Researcher: The target is a UPF0489 domain-containing protein from Bacillota, possibly just one domain of it: MTRTFTVPLFIIEEHHEAFFIWSYGYFNGFIRPFGNTLLHVDSHEDMGSTRLNASVDELADDLPAIYNYGYRELGIASFIIPAIYRGIINNYTYLCRYDAYCGKKIHQYVASWQSQGKYFETGEVKPLLRRRLESDNTQWGQYQFFSYQAIGITGQFITGQPLILDIDLDYFSCDNSLSSAKTKIEITEEAYLDFINNKYHPLRLMPAAAFSTGKEAERYYLYYTERQEEKDLKKVTADTIDKRINRFIDFLKNNNLKPGLINICRSRFSGYTPADQWKYIEDNLLAGLGTLYNLNITHINELEPFGEASIEKSV

The starting design is a 64-residue minibinder: GKKQYVEITPKKNEDDGSYDLFVRIEQRDGEIVNMHFKLPDEPATKIQIKAFQKTFSDGDIKVR

This is the structural model for those sequences.
Amino acid sequence: MTRTFTVPLFIIEEHHEAFFIWSYGYFNGFIRPFGNTLLHVDSHEDMGSTRLNASVDELADDLPAIYNYGYRELGIASFIIPAIYRGIINNYTYLCRYDAYCGKKIHQYVASWQSQGKYFETGEVKPLLRRRLESDNTQWGQYQFFSYQAIGITGQFITGQPLILDIDLDYFSCDNSLSSAKTKIEITEEAYLDFINNKYHPLRLMPAAAFSTGKEAERYYLYYTERQEEKDLKKVTADTIDKRINRFIDFLKNNNLKPGLINICRSRFSGYTPADQWKYIEDNLLAGLGTLYNLNITHINELEPFGEASIEKSV
Amino acid sequence: GKKQYVEITPKKNEDDGSYDLFVRIEQRDGEIVNMHFKLPDEPATKIQIKAFQKTFSDGDIKVR
Repeated sequence: MTRTFTVPLFIIEEHHEAFFIWSYGYFNGFIRPFGNTLLHVDSHEDMGSTRLNASVDELADDLPAIYNYGYRELGIASFIIPAIYRGIINNYTYLCRYDAYCGKKIHQYVASWQSQGKYFETGEVKPLLRRRLESDNTQWGQYQFFSYQAIGITGQFITGQPLILDIDLDYFSCDNSLSSAKTKIEITEEAYLDFINNKYHPLRLMPAAAFSTGKEAERYYLYYTERQEEKDLKKVTADTIDKRINRFIDFLKNNNLKPGLINICRSRFSGYTPADQWKYIEDNLLAGLGTLYNLNITHINELEPFGEASIEKSV
Repeated sequence: GKKQYVEITPKKNEDDGSYDLFVRIEQRDGEIVNMHFKLPDEPATKIQIKAFQKTFSDGDIKVR
């Protein structure tokens, strides 16, 4: 590692701010406007999507507009899918804390179809192409392809360039006592009865998930909450934080990774990064990264003038 | 009025025999639910995949 290799590093608070940071990055030539590789280092995949009020298709390629769009429309778990749909990212790798996991690369799509950039569907490419051959449906709309992979810390990672290294501090210690909101999915009465009458129902035994059922008015629901992994998704000691940071730095070194940019999400407002540990984690992570790279650090607060410029144009 | 649309995609990982199970649900109100499970190479995994296939309402259900 040469001392002349400089990596721009951005410190952000809420993870959806990364959507702006990645655009800021390509406007400044740190990454490309399209086709970047994302390495997502987080306790969560953040591959959710929600219905948007303003279309991504209508979002100008303009930094003030993008800055305000992220805050108005995107959530802390729903910012990556719009970036893939916009073409910024075409390779997503989730670095999870399951040491022994090495997932296969999966070719997926993200599409808005008739939702015109306000709502997104993802799925595998092969079934999509099969459906196109079997259907004369002219309403296929815009879609983008991307590669998906999940790997553990002991996995090998070979990346294309440019690389975005997207780090959430909660990877190193996570306060999951504020469990995820329950997702409600409509099911049949038969499925409901199957569930309540069988204490060994296969869905009760799913790893990494908590399922329950209920009846509301005349409809039946499955409630889904992602189960916290006891070993990996809870607040830990400073010694464990140190070990996780060291293993992460070794992972970067052993894979010879050279990011075009790094963003570090503090996740303090969400509560996922423990309030009494966030500073310790950040300071030690930055020290570790500094052994590999010459860091040029920018805080999101330094970029607030982009938000002010857009507000003036809107009035 | 929309139907519930469900896509269930189990993918076996040749490296260790584990499965990635992807479940995508478009609910009647347009909400998208994505679930991703990492399942070991065990007989119970196929039973769990079948349980997903049985659980959802009668709509447009696509199982891969």

Where does it sit?

Modeller: On a largely hydrophobic patch that includes target Ile185, Phe211 and Tyr224 in strands, Pro202 and Leu203 in a helix, and Met206 in a loop. Both the structures and the outcomes are computed predictions, with nothing measured.

Researcher: Taking that as the working design, what do p.Ile32Leu, p.Leu39Ile and p.Ile47Val do?

Modeller: They are predicted to be tolerated, with no real gain, so they are not kept. Binder position 32 has no steady partner either way, and Val47 keeps the helix's contact with target Pro202. The pose shifts, and Ile39 only grazes target Met206 and Pro207, where leucine packed.

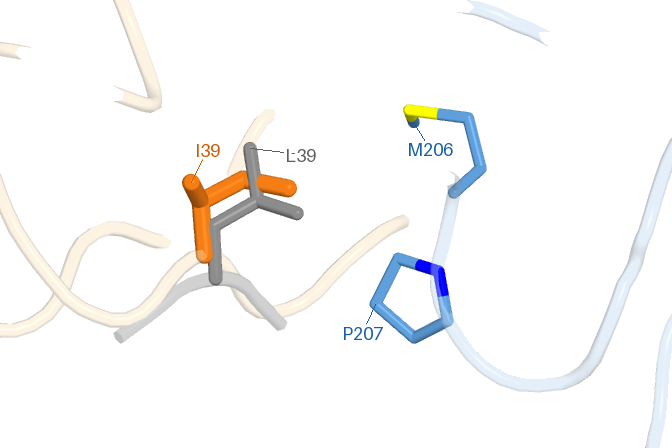
Binder p.Leu39Ile, with the old side chain gray, the new one orange, and target Met206 and Pro207 blue. The close-ups each come from a single predicted structure, whose polar contacts are dashed; a bond that most other predictions lack is treated as absent in the text.

Researcher: And p.Asp15Asn with p.Gln27Ser?

Modeller: Predicted affinity is about the same, and the working design stays. Binder loop position 15 makes no lasting contact. In the second strand, Gln27 hydrogen-bonds to the backbone of target Lys184 and Glu186 and rests on Ile185. The shorter serine loses all this, and binder Met35 leaves Ile185 as the pose shifts. The contacts don't explain why that costs so little.

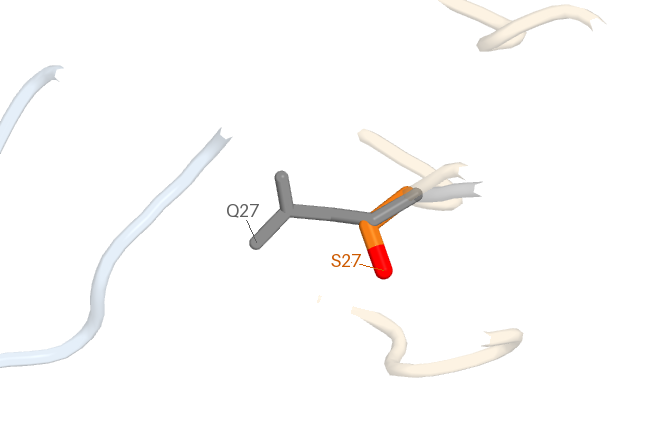
Binder p.Gln27Ser, with no target residue near enough to draw.

Researcher: What about p.Gln48Phe, in the helix?

Modeller: By the model, it is about as likely to bind, and it is not adopted. Glutamine touches target Pro202 and Met206 and hydrogen-bonds to the Leu205 backbone. In a shifted pose, phenylalanine lies against those residues and Pro207. Added nonpolar contact may offset the lost bond.

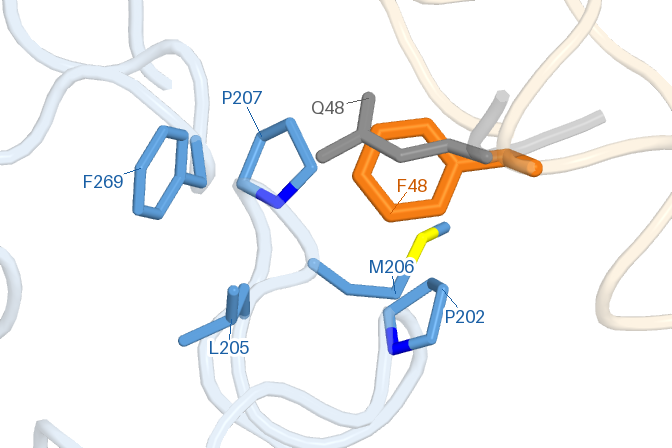
Binder p.Gln48Phe beside target Pro202, Leu205, Met206 and Pro207.

Researcher: How does p.Gln27Phe fare?

Modeller: Predicted affinity is lower, so Gln27 stays. This design cannot be placed reliably on the target. Phenylalanine cannot make glutamine's side-chain hydrogen bonds, but serine loses them without penalty, so the ring's bulk beside target Lys184 to Glu186 is the likelier problem.

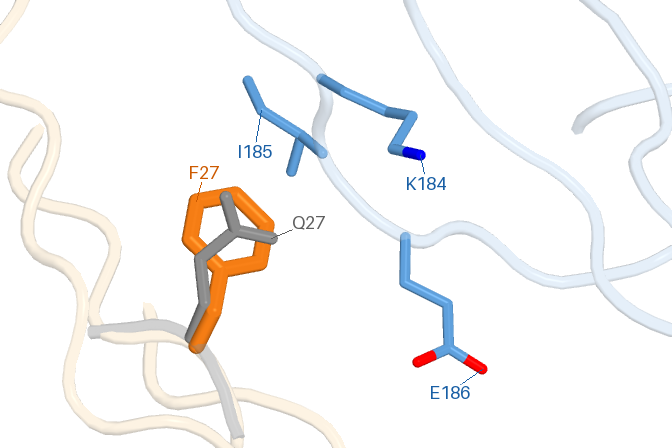
Binder p.Gln27Phe near target Lys184, Ile185 and Glu186.

Researcher: What happens with p.Lys11Trp, p.Glu31Ser and p.Met35Trp?

Modeller: Predicted affinity is far higher, and this becomes the working design. In the binder's first strand, Lys11 had no steady partner, whereas Trp11 lies against target Lys126 and Arg130, whose long side chains suit an aromatic face. In the third strand, Ser31 meets target Tyr119, where glutamate only brushed Thr183. Trp35 offers a broader surface to methionine's partners, target Ile185, Phe211 and Tyr224.

The pose also shifts: binder Glu7 gains a salt bridge to target Arg131 and binder Thr9 meets Pro127, while Gln27 loses its bond to target Glu186. The wider interface plausibly helps, but no single mutation can take the credit.

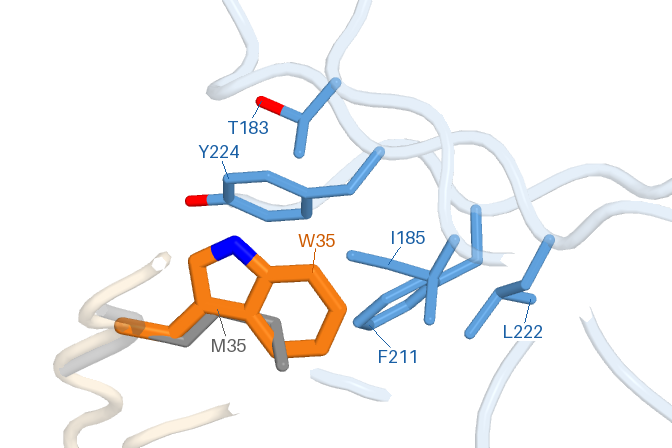
Binder p.Met35Trp among target Thr183, Ile185, Phe211, Leu222 and Tyr224.

Researcher: What of p.Glu7Tyr, p.Gly30His and p.Gln48Thr?

Modeller: Together they are predicted to be severely damaging, and they are dropped. No dependable pose emerges. Tyrosine lacks the charge that pairs Glu7 with target Arg131, and threonine has less reach than Gln48, which now bonds to the target Pro202 backbone. Gly30 has no steady contact, though replacing glycine could strain the binder's fold. Any of these might contribute.

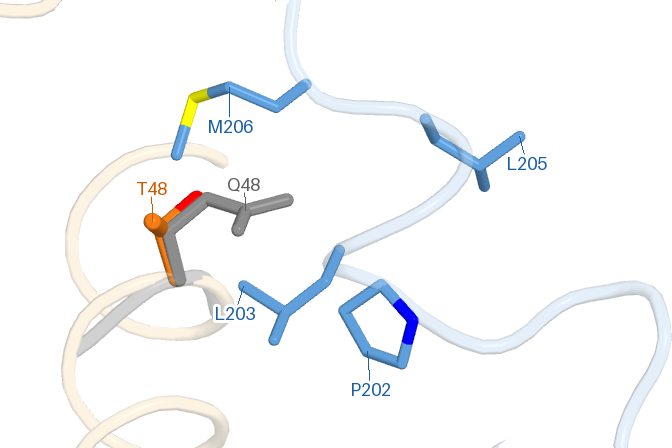
Binder p.Gln48Thr near target Pro202, Leu203, Leu205 and Met206.

Researcher: And p.Trp35Tyr with p.His36Asn?

Modeller: That design is much less likely to bind, by the model, and is set aside. Asn36 preserves histidine's hydrogen bond and packing with target Glu124. Tyr35 keeps target Ile185 and Tyr224 but loses Phe211, and binder Phe56 loses target Leu222. This suggests that the smaller ring fills the patch less well, although the mutations aren't separated.

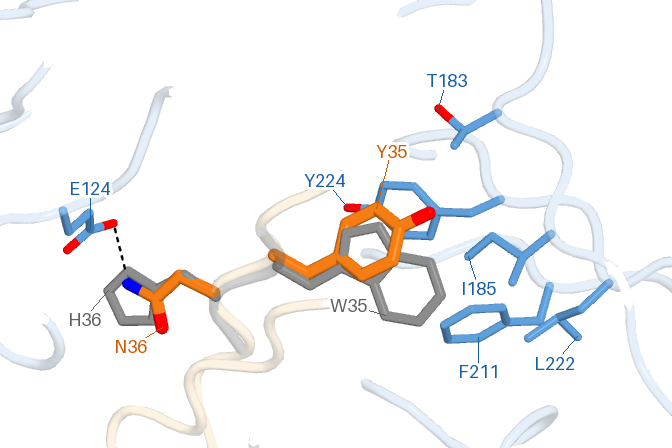
Binder p.Trp35Tyr and p.His36Asn with target Glu124, Ile185, Phe211 and Tyr224.

Researcher: How about p.Phe37Tyr with p.Phe56Leu?

Modeller: Predicted affinity is far lower, so both phenylalanines stay. In the working design, Phe37 in the third strand sits against target Met206, Ala209, Phe211 and Tyr224, while Phe56 in the helix covers target Ile185, Ile187 and Leu222. Adding a hydroxyl to one and shrinking the other could disturb this nonpolar packing, but there is no trustworthy pose to confirm it.

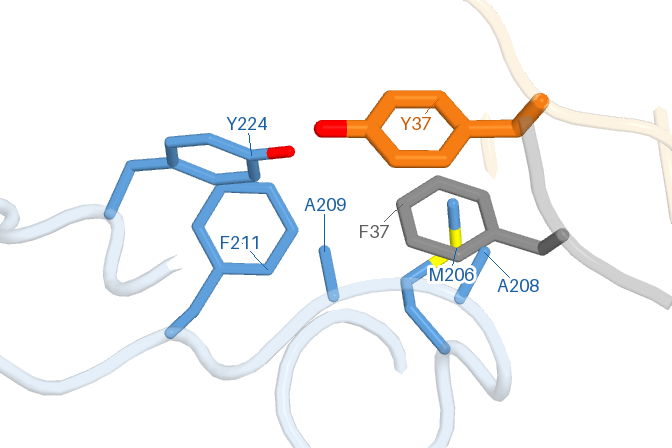
Binder p.Phe37Tyr among target Met206, Ala209, Phe211 and Tyr224.

Researcher: What does p.Thr55Met do?

Modeller: It is predicted to be advantageous and joins the working design. From the binder's helix, threonine reaches only target Leu203. Methionine also reaches Ile187, Phe195 and Leu222. This mutation comes alone, so the gain is its own, probably because a long, flexible, nonpolar side chain fills space that threonine leaves open.

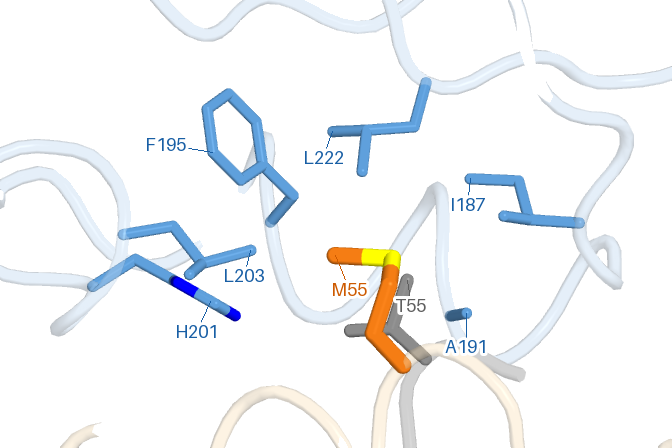
Binder p.Thr55Met among target Ile187, Phe195, Leu203 and Leu222.

Researcher: And next door, p.Phe56Tyr?

Modeller: By the model, the design is less likely to bind, so Phe56 remains. Tyrosine loses the packing against target Ile185, Ile187 and Leu222, perhaps because its hydroxyl is costly to bury. Elsewhere, binder Gln27 and Arg28 gain polar contacts with target Glu186, while binder Gln4 and Ile32 lose hydrogen bonds and Val33 leaves target Thr183.

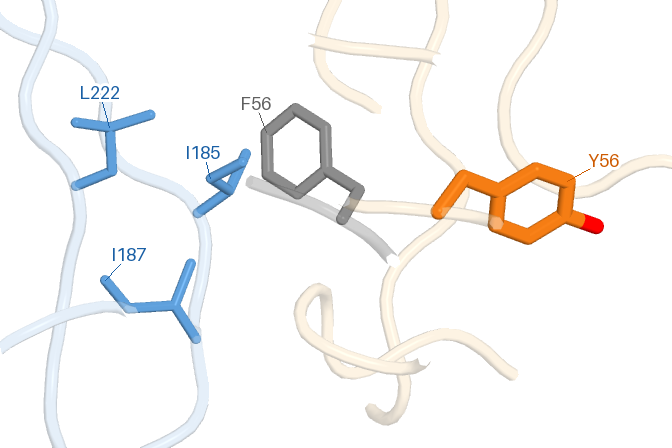
Binder p.Phe56Tyr with target Ile185, Ile187 and Leu222.

Researcher: What comes of p.Glu7Asp, p.Phe22His and p.Ala51Ile?

Modeller: Predicted affinity is much lower, and none is kept. The pose is uncertain, so only the old contacts offer clues. Glu7 lies against target Arg131, Phe22 against target Glu124 and Pro127, and Ala51 against target Pro202 and Leu203. Aspartate is shorter, histidine is more polar, and isoleucine might crowd the binder's helix off the surface, but the blame cannot be divided.

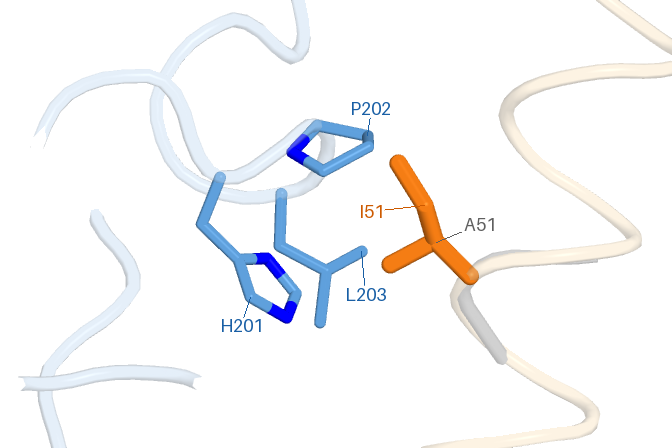
Binder p.Ala51Ile beside target His201, Pro202 and Leu203.

Researcher: What about p.Arg24Lys, p.Ser31Trp and p.Phe37Val?

Modeller: The combination is predicted to be highly damaging and is discarded, again without a reliable pose. Binder Arg24 forms a salt bridge with target Glu121, despite lying near the like-charged Arg131, and Ser31 just skims target Arg51 and Tyr119. Valine probably cannot fill the space of the Phe37 ring, though lysine's different geometry or tryptophan's bulk could also matter.

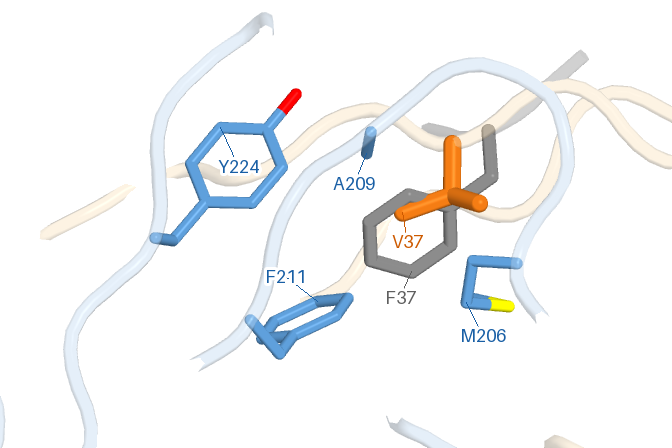
Binder p.Phe37Val with target Met206, Ala209, Phe211 and Tyr224.

Researcher: And p.Thr9Lys alone?

Modeller: It makes the design far less likely to bind, by the model, so Thr9 stays. Threonine nestles against target Pro127 and Arg130, whereas lysine merely grazes Tyr109. Binder Glu7, Pro10 and Phe22 also lose contacts with target Arg131, Arg130 and Pro127, respectively. A long, positive side chain seems ill suited to this positively charged target helix.

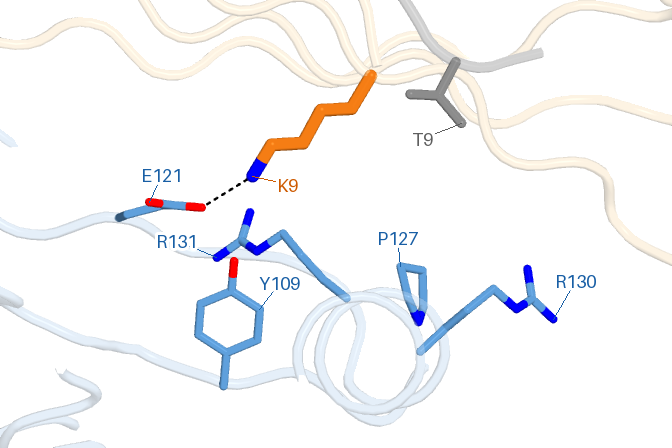
Binder p.Thr9Lys near target Tyr109, Pro127, Arg130 and Arg131.

Researcher: How do p.Phe22Trp and p.Phe56Tyr fare together?

Modeller: Predicted affinity is far lower, leaving the working design unchanged. In the second strand, Trp22 keeps phenylalanine's partners, adds target Lys126 and hydrogen-bonds to Glu124. Tyr56 again loses its hydrophobic contacts, with the same rearrangements elsewhere. The drop exceeds that for p.Phe56Tyr alone, which the added contacts don't explain.

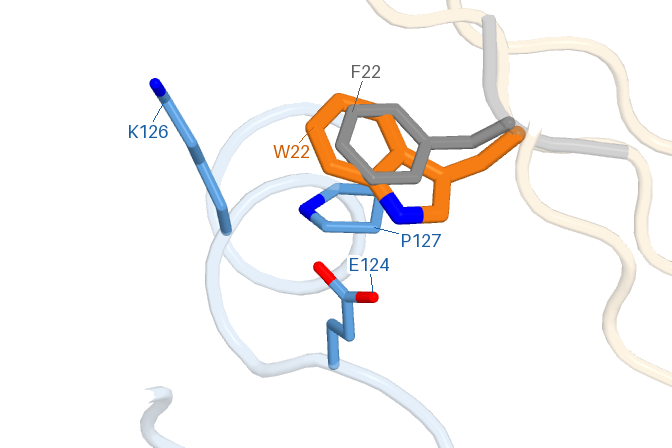
Binder p.Phe22Trp beside target Glu124, Lys126 and Pro127.

Researcher: What of p.Asp15Gln, p.Phe37Tyr and p.Ile47Trp?

Modeller: This set is predicted to be strongly damaging and is not carried forward. Position 15 still has no steady partner, and Trp47 touches target Leu205 as well as Pro202. Tyr37 keeps target Ala209 and Phe211 but loses Met206 and Tyr224. The shifted pose gains hydrogen bonds elsewhere while loosening the binder's first strand from target Arg130 and Arg131. Both designs containing Tyr37 fare badly, which casts suspicion on the hydroxyl without isolating it.

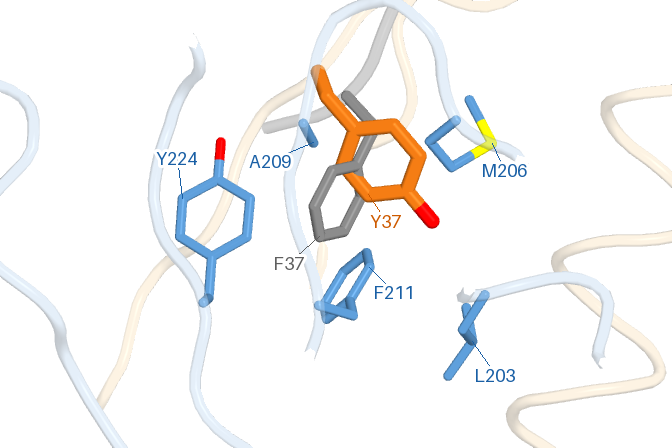
Binder p.Phe37Tyr with target Leu203, Met206, Ala209, Phe211 and Tyr224.

Researcher: And p.Gln4Met with p.Phe22Tyr?

Modeller: The pair is predicted to be advantageous and enters the working design. In a binder loop, Met4 trades glutamine's hydrogen bond to the target Glu186 backbone for nonpolar contact with Ile185. Tyr22 keeps target Glu124 and Pro127 and adds Lys126, a polar setting that may suit its hydroxyl. Binder Val33 loses target Ile185, and Trp35 loses Leu222. Either mutation, or both, could supply the gain.

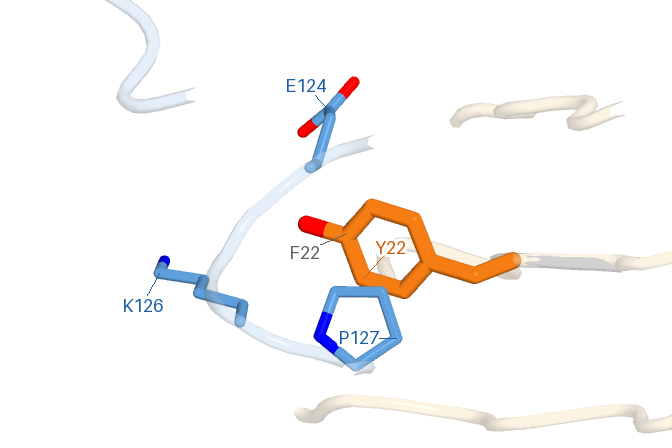
Binder p.Phe22Tyr beside target Glu124, Lys126 and Pro127.

Researcher: Which design is best overall?

Modeller: This one, carrying p.Gln4Met, p.Lys11Trp, p.Phe22Tyr, p.Glu31Ser, p.Met35Trp and p.Thr55Met. Its predicted affinity is far higher than the starting design's, and its interface is modelled with confidence: GKKMYVEITPWKNEDDGSYDLYVRIEQRDGSIVNWHFKLPDEPATKIQIKAFQKMFSDGDIKVR

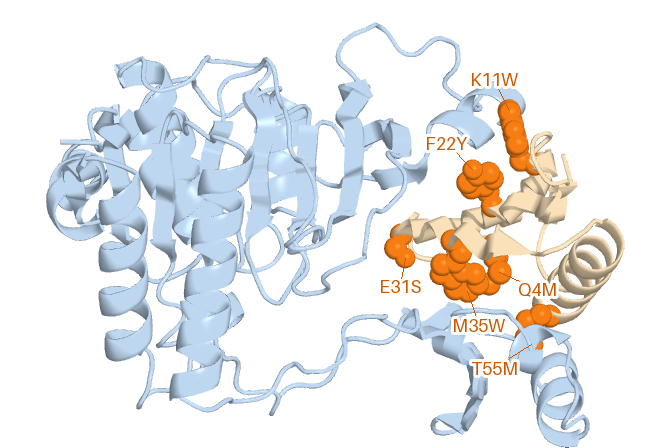
The final complex, with the target pale blue, the binder pale orange and side chains that differ from the start as orange spheres.

Researcher: So what does this target want from a binder?

Modeller: The predictions favor large nonpolar side chains over the patch around target Ile185, Leu203 and Phe211: binder Trp35 and Phe37 from the third strand, and Phe52, Met55 and Phe56 from the helix. Single mutations support Met55 and Phe56 directly, while the others rest on contacts or combined mutations.

They also favor covering target Glu121 to Arg131, with compact Thr9, aromatic Trp11 and Tyr22, and salt bridges from Glu7 and Arg24 on the binder. They argue against lysine at binder position 9, phenylalanine at 27 and tyrosine at 56, and, less certainly, against tyrosine at 35 or 37 and valine at 37.